# Designing an antibody Fv against Q58766

The target is the protein with UniProt accession Q58766. Its binding site consists mostly of loops, including N123–K125, K160–I165 and G179–Y180, bordered by helical K120 and D178 and by K127 on a strand.

Target sequence: MIIMYAIGIGDNKEEVLKAYEKLKEEGIEVELIDNPKLLVDKLLDGEIDGAVRGSLSSSKVILYLRERIGKFYRASILKNPFTNGIFLLSPVGIDDISEDKNERIKDKIRIIEFASNFLKNYNIKAKVAVLSGGRLGDLGRNKVVDETIYEAEEIVEHFKGNVDIIHNGILIEEYLKDGYNIIIAVDGITGNLIFRCLGLICKIPGYGAVILSDKNVNFIDTSRNANWERYYNAIKFLIGGDFG

Starting Fv: VH: QVQLVQSGSELKKPGASVKVSCKASGYTFTSYGMNWVRQAPGQGLEWMGWINTRTGDPTYAQGFTGRFVFSLDTSVSTAYLQISSLKAEDTAVYYCARHYQWSYFDYWGQGTLVTVSS VL: DIQLTQSPSFLSASVGDRVTITCRASQGISRYLAWYQQKPGKAPKLLIYAASTLQSGVPSRFSGSGSGTEFTLTISSLQPEDFATYYCQQLYSWPTFGGGTKVEIK

Here is the predicted structure of the unmutated complex.
Amino acid sequence: MIIMYAIGIGDNKEEVLKAYEKLKEEGIEVELIDNPKLLVDKLLDGEIDGAVRGSLSSSKVILYLRERIGKFYRASILKNPFTNGIFLLSPVGIDDISEDKNERIKDKIRIIEFASNFLKNYNIKAKVAVLSGGRLGDLGRNKVVDETIYEAEEIVEHFKGNVDIIHNGILIEEYLKDGYNIIIAVDGITGNLIFRCLGLICKIPGYGAVILSDKNVNFIDTSRNANWERYYNAIKFLIGGDFG
Amino acid sequence: QVQLVQSGSELKKPGASVKVSCKASGYTFTSYGMNWVRQAPGQGLEWMGWINTRTGDPTYAQGFTGRFVFSLDTSVSTAYLQISSLKAEDTAVYYCARHYQWSYFDYWGQGTLVTVSS
Amino acid sequence: DIQLTQSPSFLSASVGDRVTITCRASQGISRYLAWYQQKPGKAPKLLIYAASTLQSGVPSRFSGSGSGTEFTLTISSLQPEDFATYYCQQLYSWPTFGGGTKVEIK
């Protein structure tokens, strides 16, 4: 049996091809696929062992993946700048969670469950921090901020007793210093912005965005316009990668 | 008021199986994780793993991924440890212990001695 | 796995003595350390969590300190009921226990 991986190739062909050539030099078999539906079908039908979206259109690939497997969420995998570990940031897809309050809470609960299972597969104990727009001392100053605080507290209460989970407000830097490895953003917009600041501006090492689902999907979402190292690192991670 | 009551001691031959029960009372069973801890005669405490009482998902420490199975019956607030293909080296006291947010193990069962001899 | 090294493994002491037991972690664990007391034939009993917080009902002669990689349990004036084996436990990641410290009467 041949272990086979695939990278989606659309725009940004030079960077994808450079990643392909580096992987080939290392003896890693990679198929380049320019058709969004074919990439997803080959992965889900078991013809390939793992896939990176590469430079294919996110809307086409993600839409079709959702048709095939139902609702899922995305989590960016980033290196923790204060420890030698990794953390998951979720949601990072701008449309991953509902605008409706009650459904948004259910979405975040599912994200926590799926992210914890993802880390368990790498023998990593989940330590969950739920972000909000403020601290408990800020209650009563802004209704939108208050809502984020109450939602975070409700999520923590849901898991209380079984899961290592906290809410201490907006203080992401303190969570990372204390080794929390699942960071739940307020919403998909907030999560995406945090990722862009940490990963794209500050250049914290990352491994792409994984699919969080009740299905086992060996798929990494990457930016259409990434450099070749991001595509290369995504494949290396799928192979059973060392985070480090 | 919180109690974890384990089943009685067991004397088994090599190759047999044993199932230790841990019945919880005085709290909402599904709100606290349940751990299993082994202590061989004259030896220290060894964490075997835990089971998420909300989901039923077990996690096994390294070295306990084969013959050891954790399970639940939430209708009677009971956790189980099953050990198959018993070996003499499985002779130990087995404790259940509940945890709260991974801060500490606050309540322990009384322990179940399993003796494996020919 | 995070290794915990307790020292000493064994100590002999008299009633009234000040007793200090140390626990060293193989990596930083912040304050995620608990101490347990175990008497022969009995289940362990929680004494201290979060390195220094005394569990309800535990006598004030017990205290804990430390952070990071070095932790201590202190019994300020040993009592007859304190002869037991003491274990540290980290809960920063998947739990591990120290090897134990047996405290015996001199």
């Amino acid at each position: 049996m041949i272990i086979m991986y695939a990278i989606g190739i659309g725009d940004n062909k030079e960077e994808v091809l450079k990643a392909y050539e580096k992987l080939k030099e290392e003896g890693i078999e990679v198929e380049l696929i320019d058709n969004p539906k074919l990439l997803v079908d080959k992965l889900l039908d078991g013809e390939i062992d793992g896939a990176v979206r590469g430079s294919l259109s996110s809307s086409k690939v993600i839409l079709y993946l959702r048709e095939r497997i139902g609702k899922f969420y995305r989590a960016s995998i980033l290196k923790n700048p204060f420890t030698n570990g990794i953390f998951l940031l979720s949601p990072v897809g701008i449309d991953d969670i509902s605008e409706d309050k009650n459904e948004r809470i259910k979405d975040k609960i599912r994200i926590i469950e799926f992210a914890s299972n993802f880390l368990k597969n790498y023998n990593i104990k989940a330590k969950v921090a739920v972000l909000s727009g403020g601290r408990l001392g800020d209650l009563g100053r802004n209704k939108v901020v208050d809502e984020t605080i109450y939602e975070a507290e409700e999520i923590v209460e849901h898991f209380k007793g079984n899961v290592d989970i906290i809410h201490n407000g907006i203080l992401i830097e303190e969570y990372l210093k204390d080794g929390y490895n699942i960071i739940i953003a307020v919403d998909g917009i907030t999560g995406n912005l945090i990722f862009r600041c940490l990963g794209l501006i500050c250049k914290i090492p990352g491994y792409g965005a994984v699919i969080l689902s009740d299905k086992n999907v060996n798929f990494i979402d990457t930016s259409r316009n990434a450099n070749w190292e991001r595509y290369y690192n995504a494949i290396k991670f799928l192979i059973g990668g060392d985070f480090g | 008021q919180v109690q974890l009551v384990q089943s009685g001691s067991e004397l088994k031959k090599p190759g047999a199986s044993v199932k230790v029960s841990c019945k919880a009372s005085g709290y909402t069973f599904t709100s606290y994780g349940m751990n299993w801890v082994r202590q061989a005669p004259g030896q220290g405490l060894e964490w075997m793993g835990w089971i998420n009482t909300r989901t039923g998902d077990p996690t096994y420490a390294q070295g306990f991924t084969g013959r050891f199975v954790f399970s639940l019956d939430t209708s009677v607030s009971t956790a189980y440890l099953q050990i198959s293909s018993l070996k003499a080296e499985d002779t130990a006291v087995y404790y259940c212990a509940r945890h709260y947010q991974w801060s500490y193990f606050d309540y322990w069962g009384q322990g179940t001695l399993v003796t494996v001899s020919s | 796995d995070i290794q915990l090294t307790q020292s000493p493994s064994f100590l002999s002491a008299s009633v009234g003595d000040r007793v200090t037991i140390t626990c060293r972690a193989s990596q930083g664990i912040s304050r995620y350390l608990a101490w347990y007391q175990q008497k022969p034939g009995k289940a362990p009993k929680l004494l201290i969590y979060a390195a220094s917080t005394l569990q309800s009902g535990v006598p004030s002669r017990f205290s804990g300190s430390g952070s990071g990689t070095e932790f201590t349990l202190t019994i300020s004036s040993l009592q007859p009921e304190d002869f037991a084996t003491y274990y540290c436990q980290q809960l920063y990641s998947w739990p591990t226990f120290g090897g134990g410290t047996k405290v015996e009467i001199k």

All structures and binding changes here come from a computational model, not from measurement. Binder residues are marked HC (heavy chain) or LC (light chain), and unmarked residues belong to the target. Numbering is sequential along each chain, not by an antibody scheme.

## Round 1

The mutations are HC S31→A + HC W50→S + HC P58→W + HC Q101→Y. Initially, HC S31 grazes K160–N162, HC W50 rests against N162, and the backbones of HC P58 and HC Q101 hydrogen-bond to K120 and G161 respectively.

Binding drops sharply, per the model, so the starting design remains the running best. The variant cannot be placed reliably on the target. Losing the aromatic wall beside N162 is a plausible cause, but no mutation is isolated.

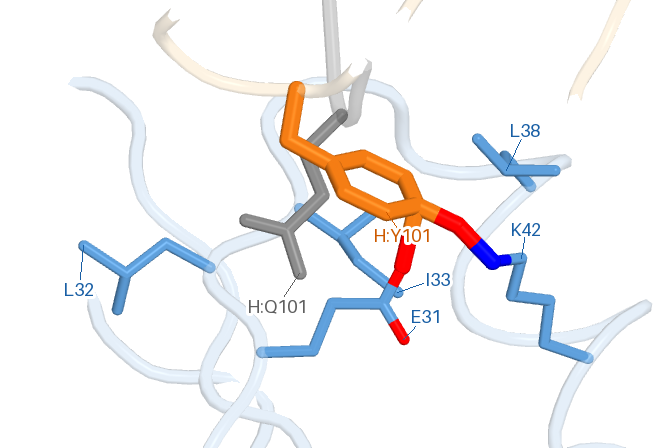
HC Q101→Y, with the old binder overlaid on the new pose, shows the old side chain in gray, the new in orange, and target E31, L32, I33, L38 and K42 in blue. These views use one predicted model apiece and draw its polar contacts as dashes; a bond that most other predictions lack is treated as absent in the text.

## Round 2

This round combines HC S31→D + HC Q101→N + HC S103→D + HC Y104→A + HC Y107→I. HC S31 skims K160–N162 and HC Q101 pairs with the G161 backbone, while the other three, in CDR-H3, lack steady target contacts.

The combination is predicted to enhance affinity and becomes the running best. HC D31 lies against K160 and forms backbone hydrogen bonds with G161 and N162. HC N101 keeps the G161 bond, though HC W102 leaves V163. Added negative charge may suit this lysine-rich site, but the credit belongs to the whole set.

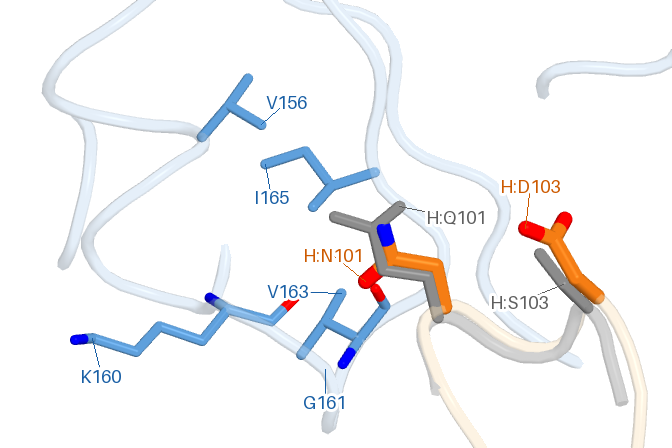
HC Q101→N and HC S103→D are shown with target V156, K160, G161, V163 and I165.

## Round 3

HC D31→T replaces the CDR-H1 aspartate lying along K160–N162.

With this modification, predicted affinity holds steady, and the running best stands. Threonine only brushes the loop, but HC Y100 gains contact with K160 and nearby hydrogen bonds rearrange, which may compensate.

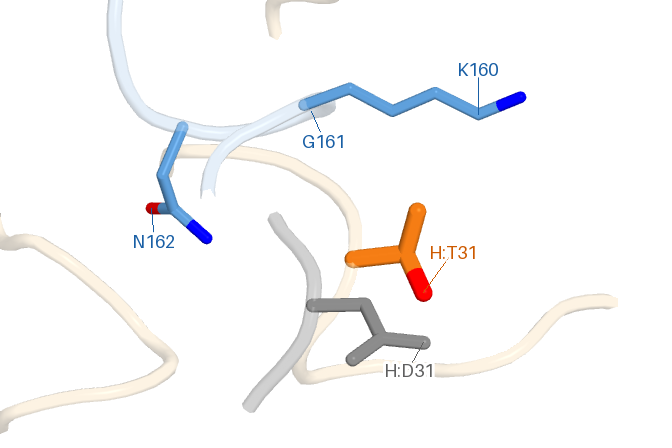
HC D31→T is shown with target K160, G161 and N162.

## Round 4

HC D31→E + LC R31→S lengthens the acid beside K160 and removes a CDR-L1 arginine with no steady partner.

In silico, affinity is on par with the running best, and neither mutation is kept. Glutamate preserves the backbone bonds and adds a salt bridge to K160, while LC S30 loses its bond to D178. Water may compete too well for the new ion pair to be worth much.

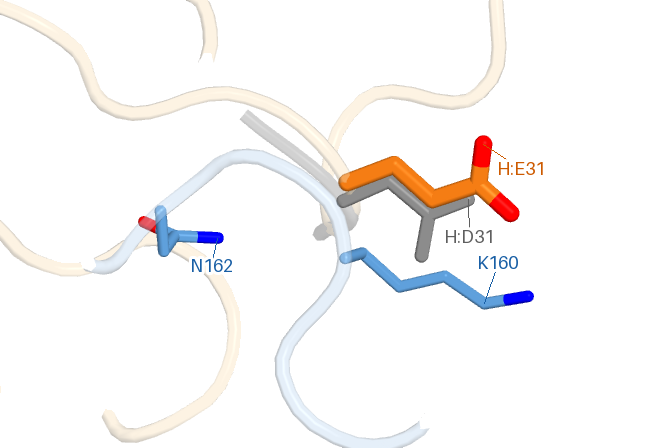
HC D31→E appears beside target K160 and N162.

## Round 5

HC Y100→F + LC R31→S removes the hydroxyl from a CDR-H3 ring resting on G161 and again replaces the unengaged arginine.

Binding holds steady, per the model, leaving the running best unchanged. Phenylalanine makes only glancing contact with G161. Elsewhere, new salt bridges to K160 and E113 may offset contacts lost at K125 and N123.

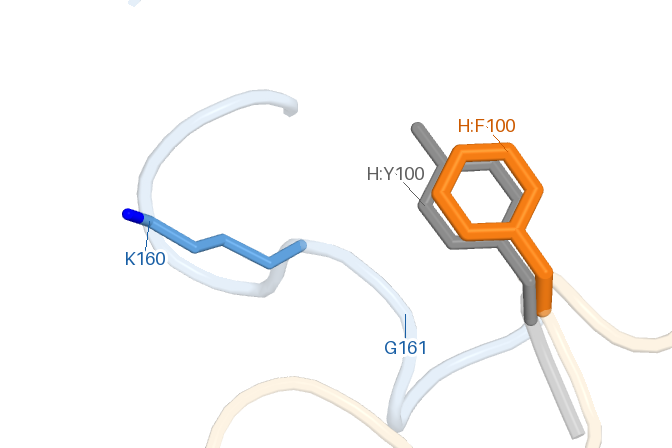
HC Y100→F appears beside target K160 and G161.

## Round 6

HC A104→Y + HC I107→Y + LC L91→Y restores two tyrosines at positions without steady contacts and enlarges a CDR-L3 residue whose backbone bonds to K125.

The change is predicted to reduce affinity and is dropped. LC Y91 keeps the backbone bond and HC D103 gains a salt bridge to K125, but HC W102 comes off that lysine and HC D31 loses its backbone bonds. Added bulk near K125 may disturb the fit, though no single tyrosine can be blamed.

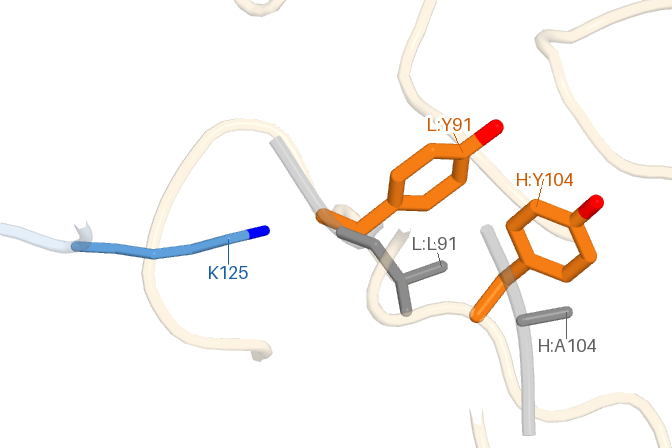
LC L91→Y and HC A104→Y are drawn with target K125.

## Round 7

HC Q62→E + HC I107→Y + LC A50→K alters the framework, CDR-H3 and CDR-L2. None of the old residues steadily touches the target.

Through these mutations, predicted affinity rises, giving a new running best. The new residues make no steady contact either. HC Y100 gains K160 and HC D31 loses its backbone bond to N162, an exchange that does not explain the gain.

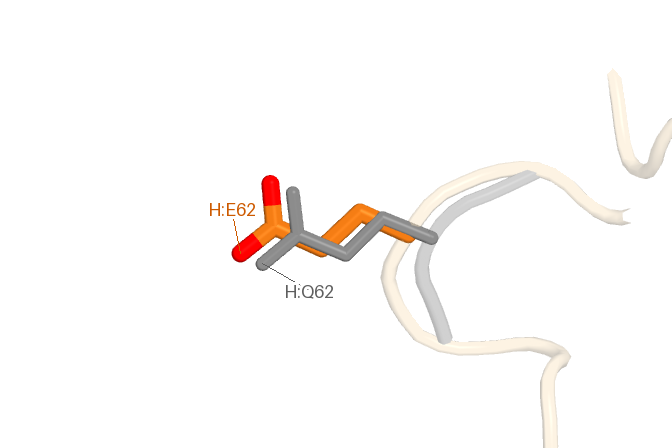
HC Q62→E is shown with no target residue near enough to draw.

## Round 8

The mutations are HC W50→L + HC D57→E + HC H99→T + LC L91→E + LC W94→Y. HC W50 and HC H99 hold N162, HC D57 pairs with K120, LC L91 bonds to K125, and LC W94 covers N123–K125.

In silico, affinity falls far below that of the running best, and the set is discarded. HC L50 and HC T99 lose hold of N162, and LC Y94 gives up N123. HC E57 and LC E91 keep their predecessors' bonds. The smaller side chains probably leave both target loops poorly supported.

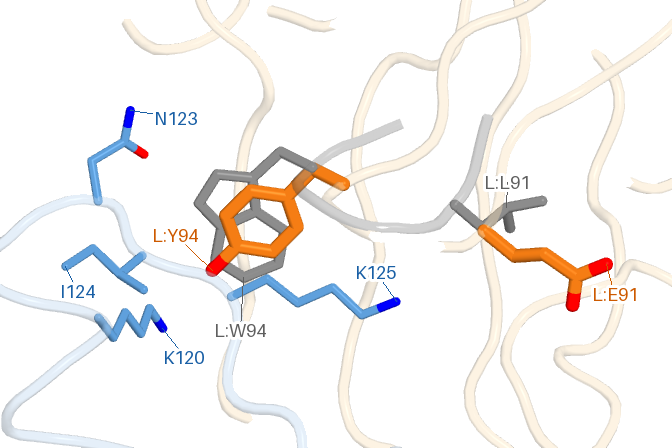
LC W94→Y and LC L91→E are drawn with target K120, N123, I124 and K125.

## Round 9

This round tests HC E62→Q + HC D103→E + HC A104→Y + LC R31→S + LC Y32→W. The heavy-chain positions lack steady contacts. In the running best, LC R31 forms a salt bridge with D178 and LC Y32 hydrogen-bonds to Y180.

Binding rises slightly, per the model, and this becomes the running best. The salt bridge disappears, but LC W32 lies against K127 and Y180 and bonds to the D178 backbone. The broad indole and its NH donor may suit this patch, although the round does not isolate them.

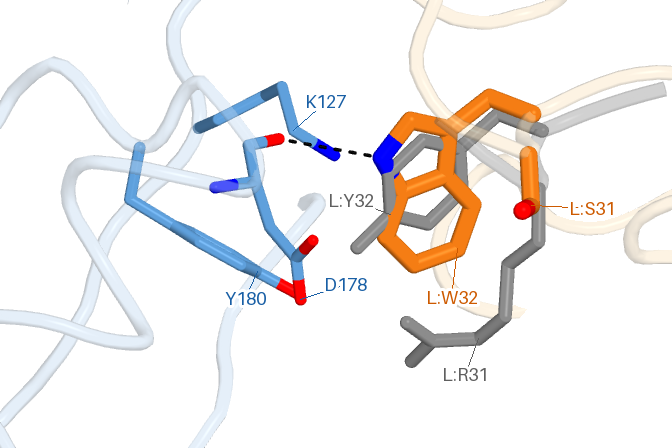
LC Y32→W and LC R31→S are shown with target K127, D178 and Y180.

## Round 10

HC D31→E + LC S31→R + LC W32→Y changes an aspartate now only grazing K160–N162, an unengaged serine, and the tryptophan contacting K127, D178 and Y180.

The change is predicted to be affinity-neutral and is not kept. HC E31 stays peripheral, LC R31 finds no steady partner, and LC Y32 touches and hydrogen-bonds to D178. Tyrosine apparently serves this patch about as well.

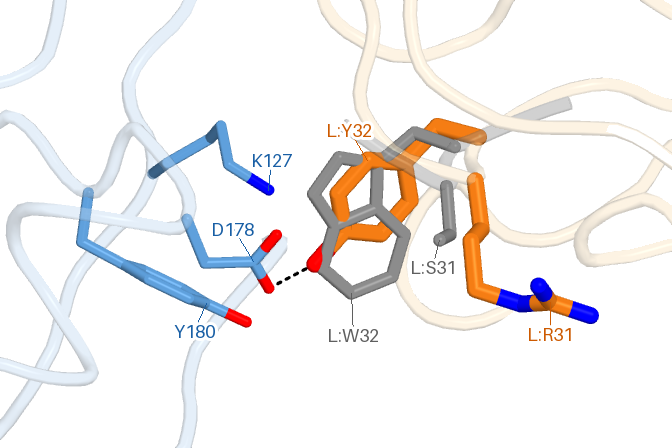
LC W32→Y and LC S31→R appear with target K127, D178 and Y180.

## Round 11

HC H99→Q replaces the CDR-H3 histidine that hydrogen-bonds to the N162 backbone.

With this mutation, computed affinity holds steady, and the running best stands. Glutamine merely skims G161 and N162, while HC D31 bonds to G161 and HC R54 pairs with E113. The histidine's bond seems dispensable when other contacts can adjust.

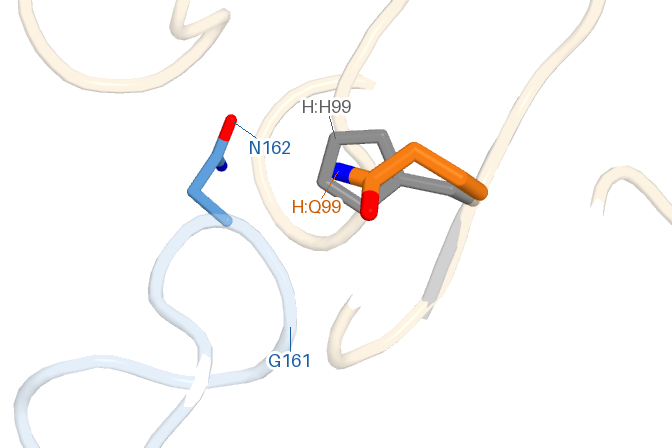
HC H99→Q is shown with target G161 and N162.

## Round 12

HC Y100→F + LC W32→Y changes the ring on G161 and the ring against K127 and Y180.

In silico, affinity is on par with the running best, which is retained. HC F100 contacts K160 and G161, while LC Y32 leans on K127 and bonds to Y180. As in round 5, the HC Y100 hydroxyl appears unnecessary.

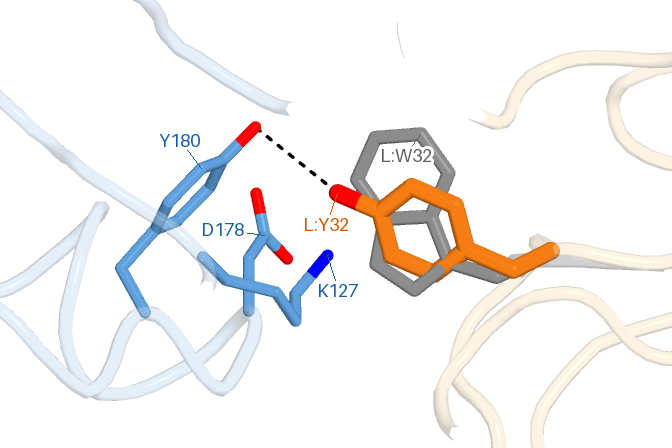
LC W32→Y is drawn with target K127, D178 and Y180.

## Round 13

LC G28→S + LC W32→Y replaces an unengaged CDR-L1 glycine and the tryptophan spanning K127, D178 and Y180.

Binding holds steady, per the model, and neither mutation is carried forward. Serine adds no steady contact. Tyrosine touches and hydrogen-bonds to both K127 and D178, probably making up for the indole.

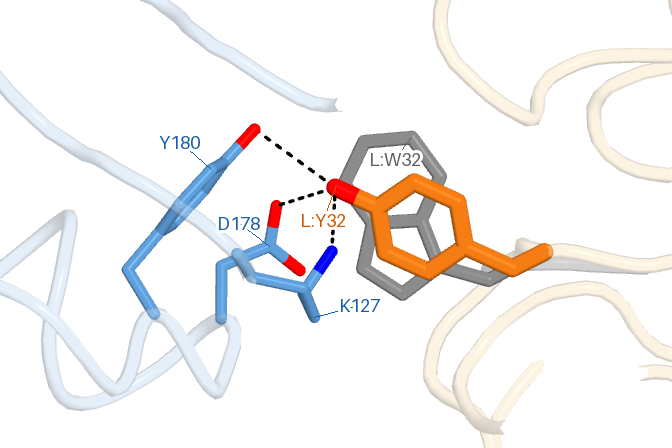
LC W32→Y appears beside target K127, D178 and Y180.

## Round 14

HC D31→E + LC W32→Y extends the acid at the edge of K160–N162 and again replaces the indole against K127 and Y180.

The pair is predicted to be affinity-neutral, so the running best stays. Glutamate remains marginal, while tyrosine bonds to K127 and Y180 and rests against K127 and D178. This patch seems to accept several arrangements of a polar aromatic ring.

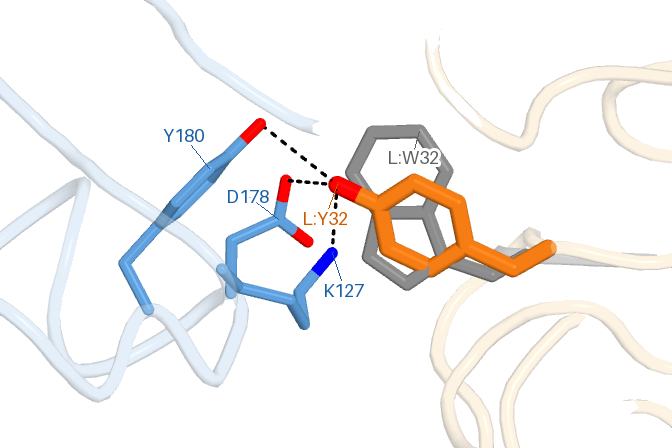
LC W32→Y is shown alongside target K127, D178 and Y180.

## The final design

The overall best is the round 9 design, predicted to bind far better than the start. Its net mutations are HC S31→D + HC Q101→N + HC S103→E + LC R31→S + LC Y32→W + LC A50→K, and its interface is modelled with confidence.

Final Fv: VH: QVQLVQSGSELKKPGASVKVSCKASGYTFTDYGMNWVRQAPGQGLEWMGWINTRTGDPTYAQGFTGRFVFSLDTSVSTAYLQISSLKAEDTAVYYCARHYNWEYFDYWGQGTLVTVSS VL: DIQLTQSPSFLSASVGDRVTITCRASQGISSWLAWYQQKPGKAPKLLIYKASTLQSGVPSRFSGSGSGTEFTLTISSLQPEDFATYYCQQLYSWPTFGGGTKVEIK

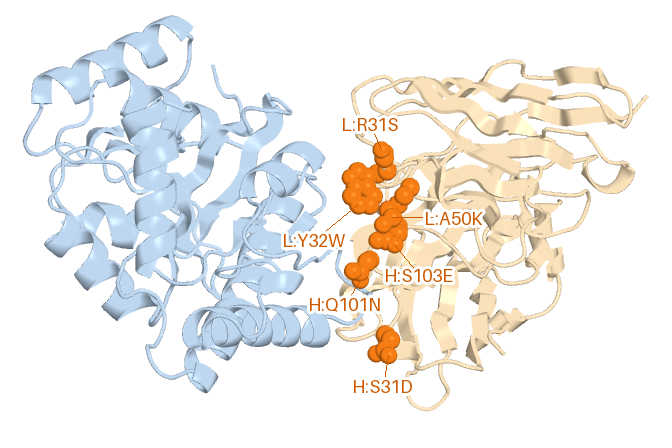
The final complex shows the target in pale blue and the binder in pale orange, with side chains that differ from the start as orange spheres.

## What this target wants

The predictions favor enclosing N162 with HC W50 and HC N52, supported by hydrogen bonds from HC T30, HC T53 and HC W102, while HC N101 pairs with the G161 backbone. They retain an acid at HC 57 and a hydroxyl at HC 59 for K120, and broad tryptophan rings at HC 102 and LC 94 around K125.

The model accepts tryptophan or tyrosine at LC 32, tyrosine or phenylalanine at HC 100, histidine or glutamine at HC 99, and aspartate, glutamate or threonine at HC 31. An acid at HC 103 and lysine at LC 50 belong to favored combinations, though neither steadily contacts the target in the final design.

The predictions disfavor combinations that shrink HC W50 or LC W94 or replace LC L91, although none of these changes is tested alone. Preserving the aromatic core looks more valuable than adding salt bridges at the rim.